User: The target is a CbrC family protein from Pseudomonadota: MDFPLFTYHPNPLATGAVVASDASCQCCGKARGFICIAGMYCVENIDAICPWCVADGSAADKFNGHFVDDYPLLEAGLDIAIVKEVAERTPGYISWQQEVWQSHCNDACEFHGDAELAELQALQGESLEEFLSEYMLDRDFWQKILSGYQKGGDLAIYKFQCRHCHKVIFTMDCN
The starting binder is a nanobody: DVQLQASGGGSVQAGGSLRLSCVASQNISGIRNAGWYRQVPGSQRERVALIMGTIAFYAGSVEGRFTISRDNAKNSIYLQMNNLKPEDSAVYYCRAKGRDDYWGQGTQVTVSS

The predicted pose of the binder on its target:
């Protein structure tokens, strides 16, 4: 069975949101070799849903829940169909304090996981200034962040990309 | 609407200490970053300290002497200022930014030699 395609999370294996596992899916009961590691926002303790049951919406329906916090997308005024696709049919990601799914060009962005250090070091011009302003940083504070940056560290930087203009948007979350 | 109330300023001799407080009028959902800034008349406002989660950053001029902290249960941001110098005299402003950007009204710090 082909691995599901996720419009808003194109490579969930590379981001680590989906991992190889022998576990049975809590939605369909099948062990298809992969599990989404971010749990559901629902009443039950659900932490082992296969990517197929995420993609077809059956897990969100069965447990009356979602995988992604939809508030940032609702606040951005996006079409409810887009918000539901992200929240109910897309693997989520684990964040320290707050996941904030990004939007641009009247659509949700693609999630691409933790930023690579090289991408952050290459950030310049208006894109860098927008990021620094959003997080109340100056160049000195940014250099301190870069010197200590590691994927999975206490300071996380996530990469999003607009589906239409391909603008890269970085977000920051701290432990 | 959220309002930030800064307090704790005053007059102190060089080498002294002050603790600034900034209290939000209500719970701040989505606040990611908080900070302290200062301004002397005729100069641009400068960043003094920033706190993000448990991680703090400081301007070089105050590093080692100032400590920023945050108490989310009290909706409060603090700045402990030790070993104060006359050049620390300014109006100090707190800021909290998440989806929205809020500023306090300022509190005057005056350090005499």
């Amino acid at each position: 069975m082909d691995f599901p395609l996720f419009t808003y999370h194109p490579n969930p294996l590379a981001t680590g949101a989906v991992v190889a596992s022998d576990a049975s899916c809590q939605c369909c009961g099948k062990a298809r070799g992969f599990i989404c590691i971010a749990g559901m926002y629902c009443v039950e303790n659900i932490d082992a849903i296969c990517p197929w049951c995420v993609a077809d919406g059956s897990a969100a329906d069965k447990f009356n829940g979602h995988f992604v916090d939809d508030y940032p997308l609702l606040e951005a005024g996006l079409d409810i169909a887009i918000v539901k696709e992200v929240a109910e049919r897309t693997p989520g990601y684990i964040s320290w304090q707050q996941e904030v799914w990004q939007s641009h060009c009247n659509d949700a962005c693609e999630f691409h996981g933790d930023a690579e250090l090289a991408e952050l070091q290459a950030l310049q011009g208006e894109s860098l200034e927008e990021f620094l302003s959003e997080y109340m940083l100056d160049r000195d504070f940014w250099q301190k962040i870069l010197s200590g940056y590691q994927k999975g560290g206490d300071l996380a930087i996530y990469k999003f990309q607009c589906r239409h203009c391909h603008k890269v948007i970085f977000t920051m979350d701290c432990n | 609407d959220v309002q930030l109330q800064a307090s704790g300023g005053g007059s102190v001799q060089a080498g002294g200490s002050l603790r600034l407080s900034c209290v939000a009028s209500q719970n701040i959902s989505g606040i990611r970053n908080a900070g302290w800034y200062r301004q002397v008349p005729g100069s641009q406002r400068e960043r003094v300290a920033l706190i993000m989660g448990t991680i703090a950053f400081y301007a070089g001029s105050v590093e080692g002497r100032f400590t920023i902290s945050r108490d989310n249960a009290k909706n409060s941001i603090y700045l402990q200022m030790n070993n104060l110098k006359p050049e620390d005299s300014a109006v100090y402003y707190c800021r909290a930014k998440g989806r929205d950007d809020y500023w306090g009204q300022g509190t005057q710090v005056t350090v005499s030699s």
Where do they meet?

Expert: The site includes the target's helical E134, Y135, F141, K144 and I145, loop residues M136, L137 and N175, and strand residues L155, M172 and C174. The nanobody covers it with its CDRs and some framework, numbered sequentially along the chain. All structures and outcomes here are computed predictions, untested by experiment. Each mutant is compared with the incumbent, the best design so far.

User: What does L50F/M52W in the binder's CDR2 do?

Expert: It is predicted to diminish binding sharply. L50 rests on the target's M136, L137 and F141, and M52 on L137, M172 and C174. With both enlarged, no reliable complex emerges. Crowding is plausible, though neither mutation can be singled out.

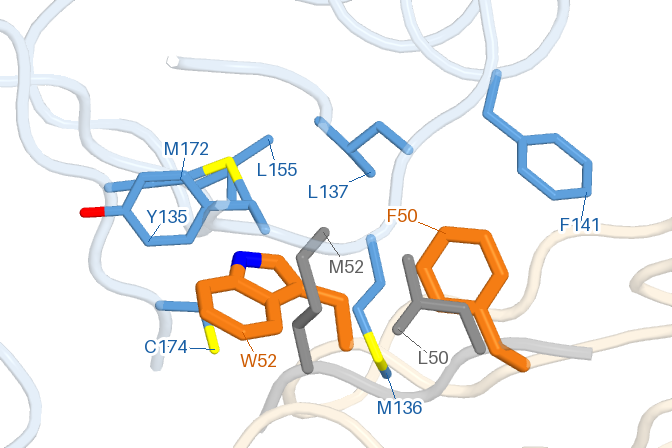
L50F/M52W, with old side chains gray, new ones orange, and target residues including L137, F141 and M172 blue. In every panel, a dashed line is a polar contact in that particular model; some don't hold up in repeat predictions, and the text doesn't count them.

User: And L50W alone?

Expert: The predicted effect is strongly negative. Again the binder finds no convincing placement, suggesting that leucine's space against the target's M136, L137 and F141 cannot hold a bulky ring.

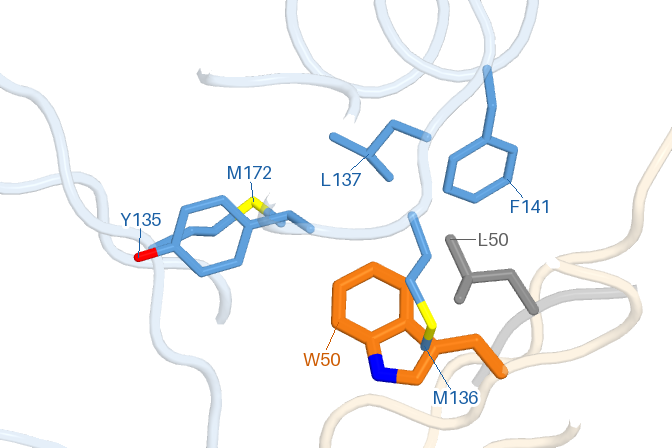
L50W beside the target's M136, L137 and F141.

User: What about Y58F/R95V, in CDR2 and CDR3?

Expert: Predicted binding is essentially unchanged, so the incumbent stays. F58 keeps the hydrogen bond to the target's K144, which uses the binder's backbone, and V95 touches the target's M136 as arginine does. Some neighboring contacts disappear without evident net cost.

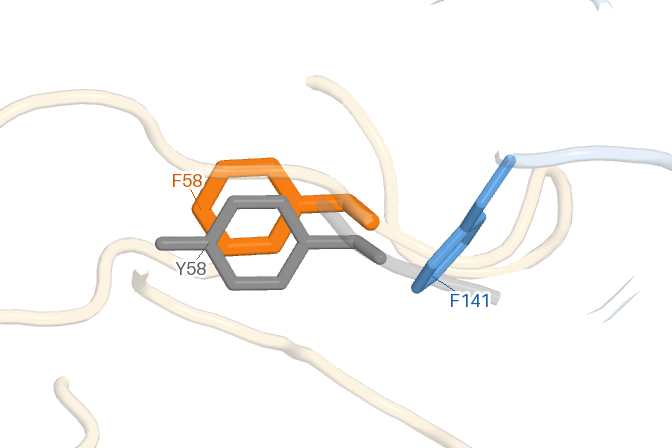
Y58F with the target's F141.

User: How does N33V in CDR1 fare?

Expert: It comes out ahead in the prediction and becomes the incumbent. N33 hydrogen-bonds to the backbone of the target's Y135 and touches M136; valine gives up that bond and packs against both residues. Nonpolar contact apparently suits this spot, even though the binder's K97 loses its salt bridge to E134.

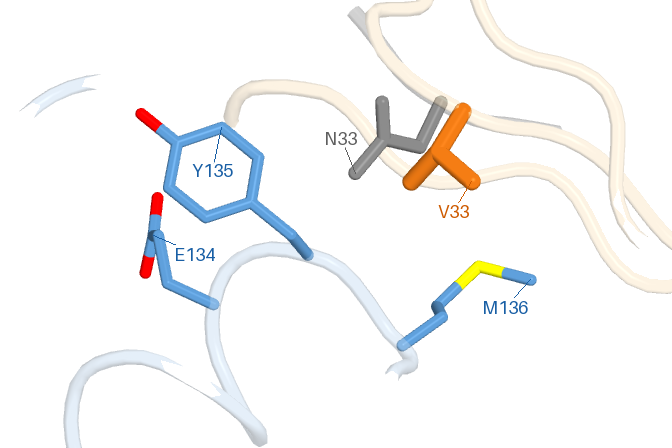
N33V near the target's E134, Y135 and M136.

User: What if that valine is changed, with V33F?

Expert: The mutant falls far behind in the prediction. Valine's fit against the target's Y135 and M136 gives way to an uncertain binding arrangement, probably because the ring is awkward to accommodate.

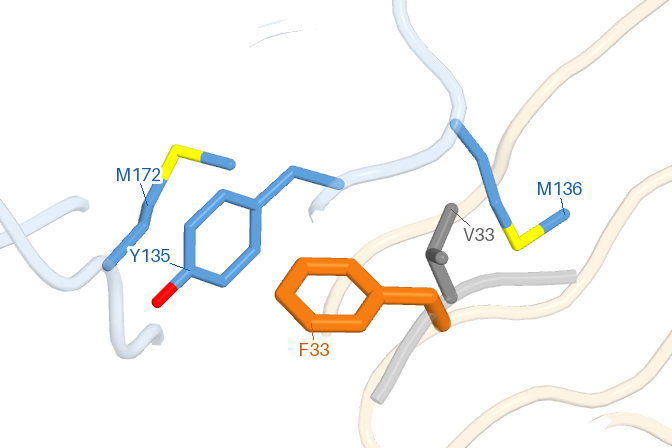
V33F with the target's Y135, M136 and M172.

User: And R32V/G35K, both in CDR1?

Expert: This pair is predicted to weaken binding greatly. R32 forms a salt bridge and hydrogen bond with the target's E134, while G35 grazes M136. The mutant has no dependable pose. Placing a long, charged lysine beside methionine may hurt, but the two mutations' effects cannot be separated.

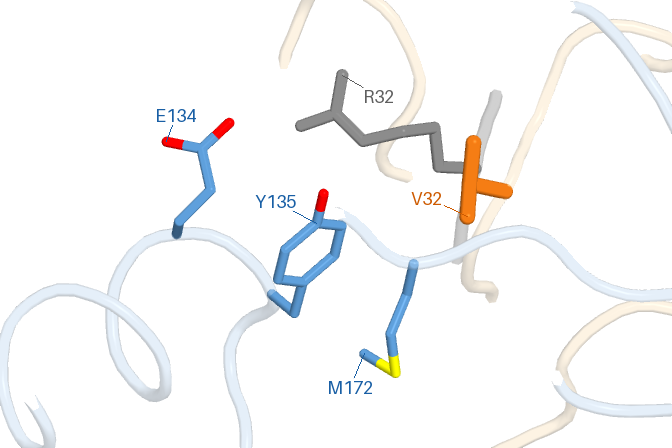
R32V near the target's E134, Y135 and M172.

User: What does A34L do in the same loop?

Expert: Its predicted effect is negative. Both alanine and leucine only brush the target's M136, so the extra bulk adds no packing. The contacts do not explain the decline.

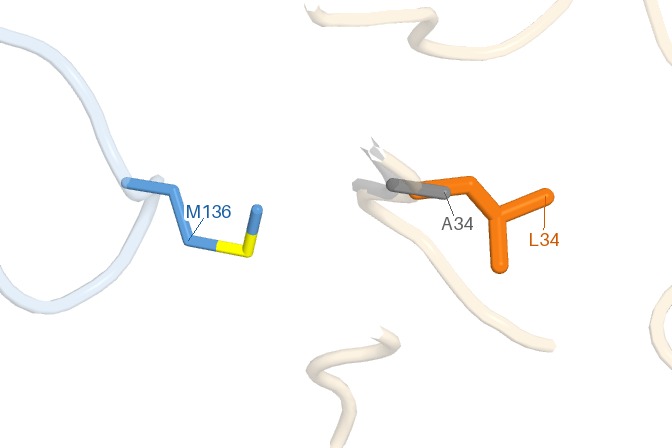
A34L with the target's M136.

User: And G35V next door?

Expert: It is predicted to boost binding, and the incumbent now carries N33V/G35V. Valine packs against the target's M136, which glycine scarcely reaches, probably filling a gap with hydrophobic surface. In CDR3, K97 regains its salt bridge to the target's E134 and R99 engages Y71. The binder's E63 loses its salt bridge to K144, and L50 no longer packs against M136.

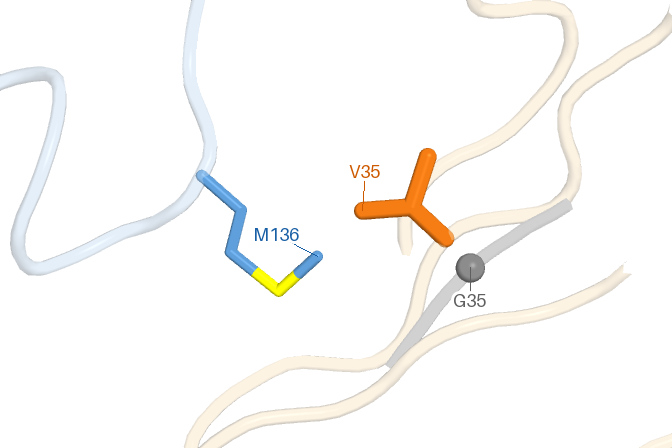
G35V beside the target's M136.

User: What happens with M52A in CDR2?

Expert: It comes out about level in the prediction and is not kept. Methionine lies against the target's M172 and C174, whereas alanine touches F141 in a shifted pose. The binder's R32 leaves E134 for Q97 and M172, which may compensate for the lost packing.

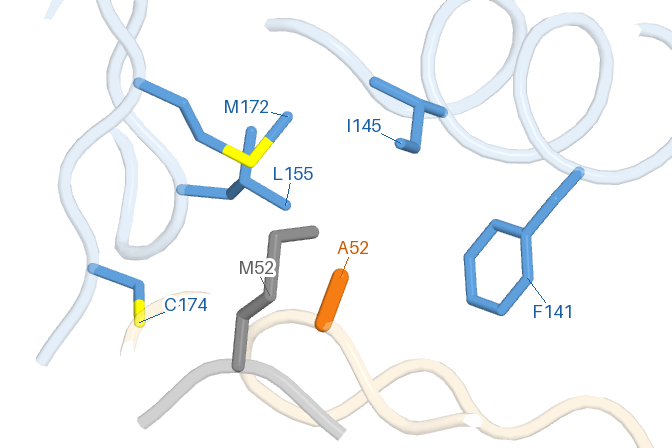
M52A with the target's F141, M172 and C174.

User: How about reversing a charge with R32E?

Expert: That is predicted to diminish binding. The salt bridge to the target's E134 disappears, and the new glutamate only skims Q98 and Y135. Repulsion between the two glutamates is a likely cause.

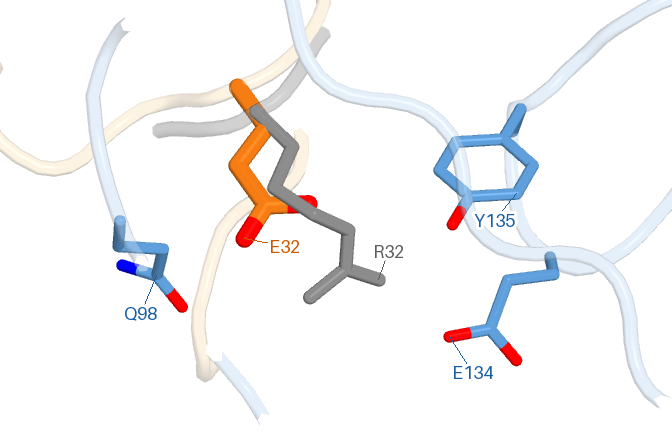
R32E near the target's Q98, E134 and Y135.

User: And M52Q?

Expert: The predicted effect is heavily negative. Glutamine keeps methionine's contacts with the target's M172 and C174 and even adds a hydrogen bond to the M172 backbone, so contacts alone do not explain it. Since alanine is tolerated, the cost may come from burying a polar amide among hydrophobic residues.

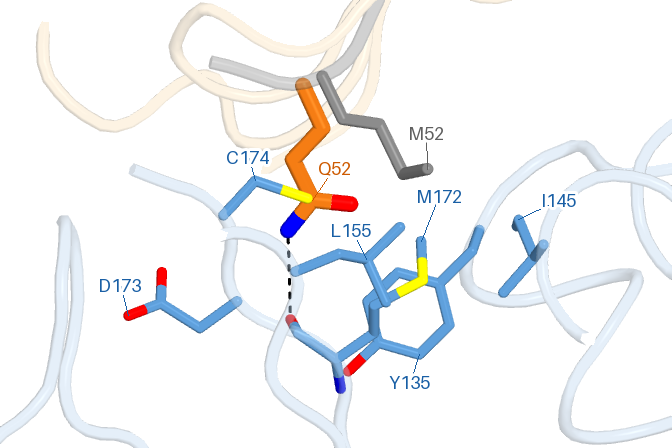
M52Q with the target's M172, D173 and C174.

User: What about I55L/F57L in CDR2?

Expert: This mutant comes out ahead in the prediction, and both mutations join the incumbent. Position 55 moves from the target's D154 and C174 to I145. L57 keeps phenylalanine's contacts with F141, K144 and I145 but lets go of L155. The leucines may fit this largely nonpolar helix face better, though neither can be credited alone.

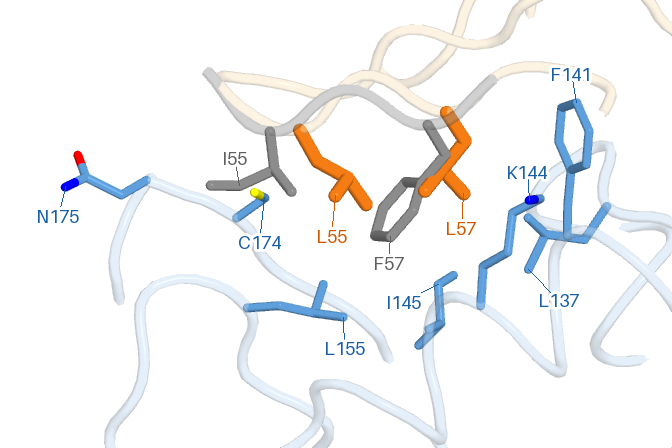
I55L/F57L near the target's F141, K144, I145 and C174.

User: What does the neighboring Y58M do?

Expert: Predicted binding hardly moves, so Y58 stays. Its backbone hydrogen bond to the target's K144 is lost, and methionine makes only glancing contact with F141 and K144. The binder's L55 picks up the target's L155, perhaps offsetting this.

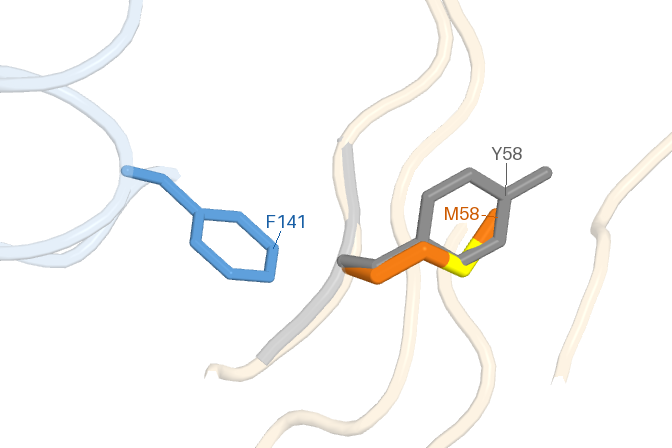
Y58M with the target's F141.

User: How does V33F fare on this incumbent?

Expert: It comes out behind in the prediction, though less severely than before. Phenylalanine packs against the target's Y135 and M136 as valine does, but the binder's R32 loses its hydrogen bond to E134 and contact with Y135, and L55 loses I145. The ring seems to unsettle the surrounding fit.

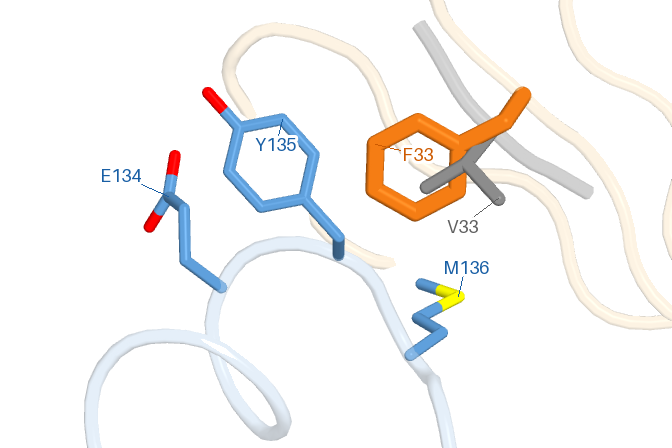
V33F beside the target's E134, Y135 and M136.

User: And R32N?

Expert: The predicted effect is neutral, and the incumbent stands. Asparagine gives up arginine's salt bridge and hydrogen bond to the target's E134 and just grazes Y135, while the binder's M52 gains contact with D173. The salt bridge thus looks dispensable, suggesting that R32E suffers mainly from its negative charge.

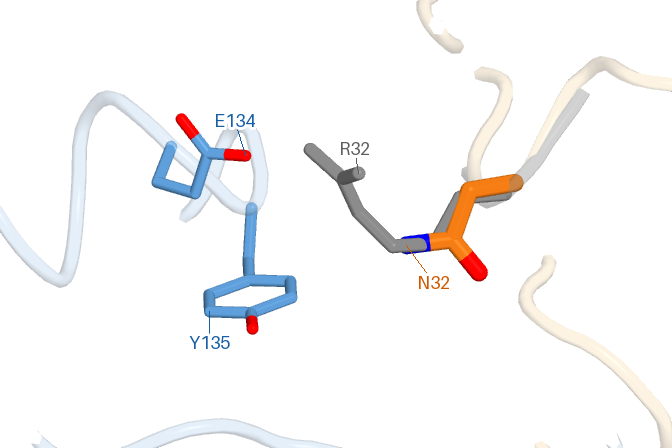
R32N near the target's E134 and Y135.

User: Which design is best overall?

Expert: The one carrying N33V/G35V/I55L/F57L, which has a confidently modelled interface and is predicted to bind far better than the start.
Its sequence is: DVQLQASGGGSVQAGGSLRLSCVASQNISGIRVAVWYRQVPGSQRERVALIMGTLALYAGSVEGRFTISRDNAKNSIYLQMNNLKPEDSAVYYCRAKGRDDYWGQGTQVTVSS

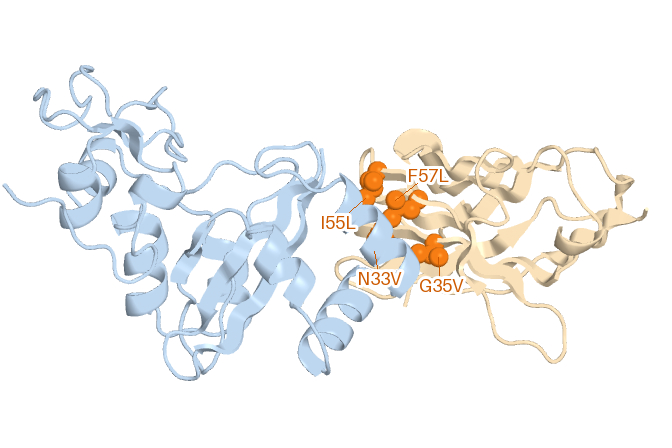
The final complex, with the target pale blue, the binder pale orange, and side chains that differ from the start as orange spheres.

User: What does this target want from a binder?

Expert: The predictions favor compact, nonpolar side chains over its hydrophobic patches. That means valines at binder positions 33 and 35 around the target's Y135 and M136, L50 against L137 and F141, and leucines together at 55 and 57 along the helix bearing I145. Position 52 does comparably with methionine or, in a shifted pose, alanine.

Polar contacts surround this core, though these binder residues are never varied: R47 bonds to the target's M136 backbone, T54 to N175, E63 to K144, K97 to E134, and R99 to Y71 and E75. Positions 32 and 58 have some latitude, accepting asparagine and methionine respectively.

The predictions disfavor phenylalanine at 33, leucine at 34, tryptophan at 50, glutamine at 52, and a negative charge at 32 facing the target's E134.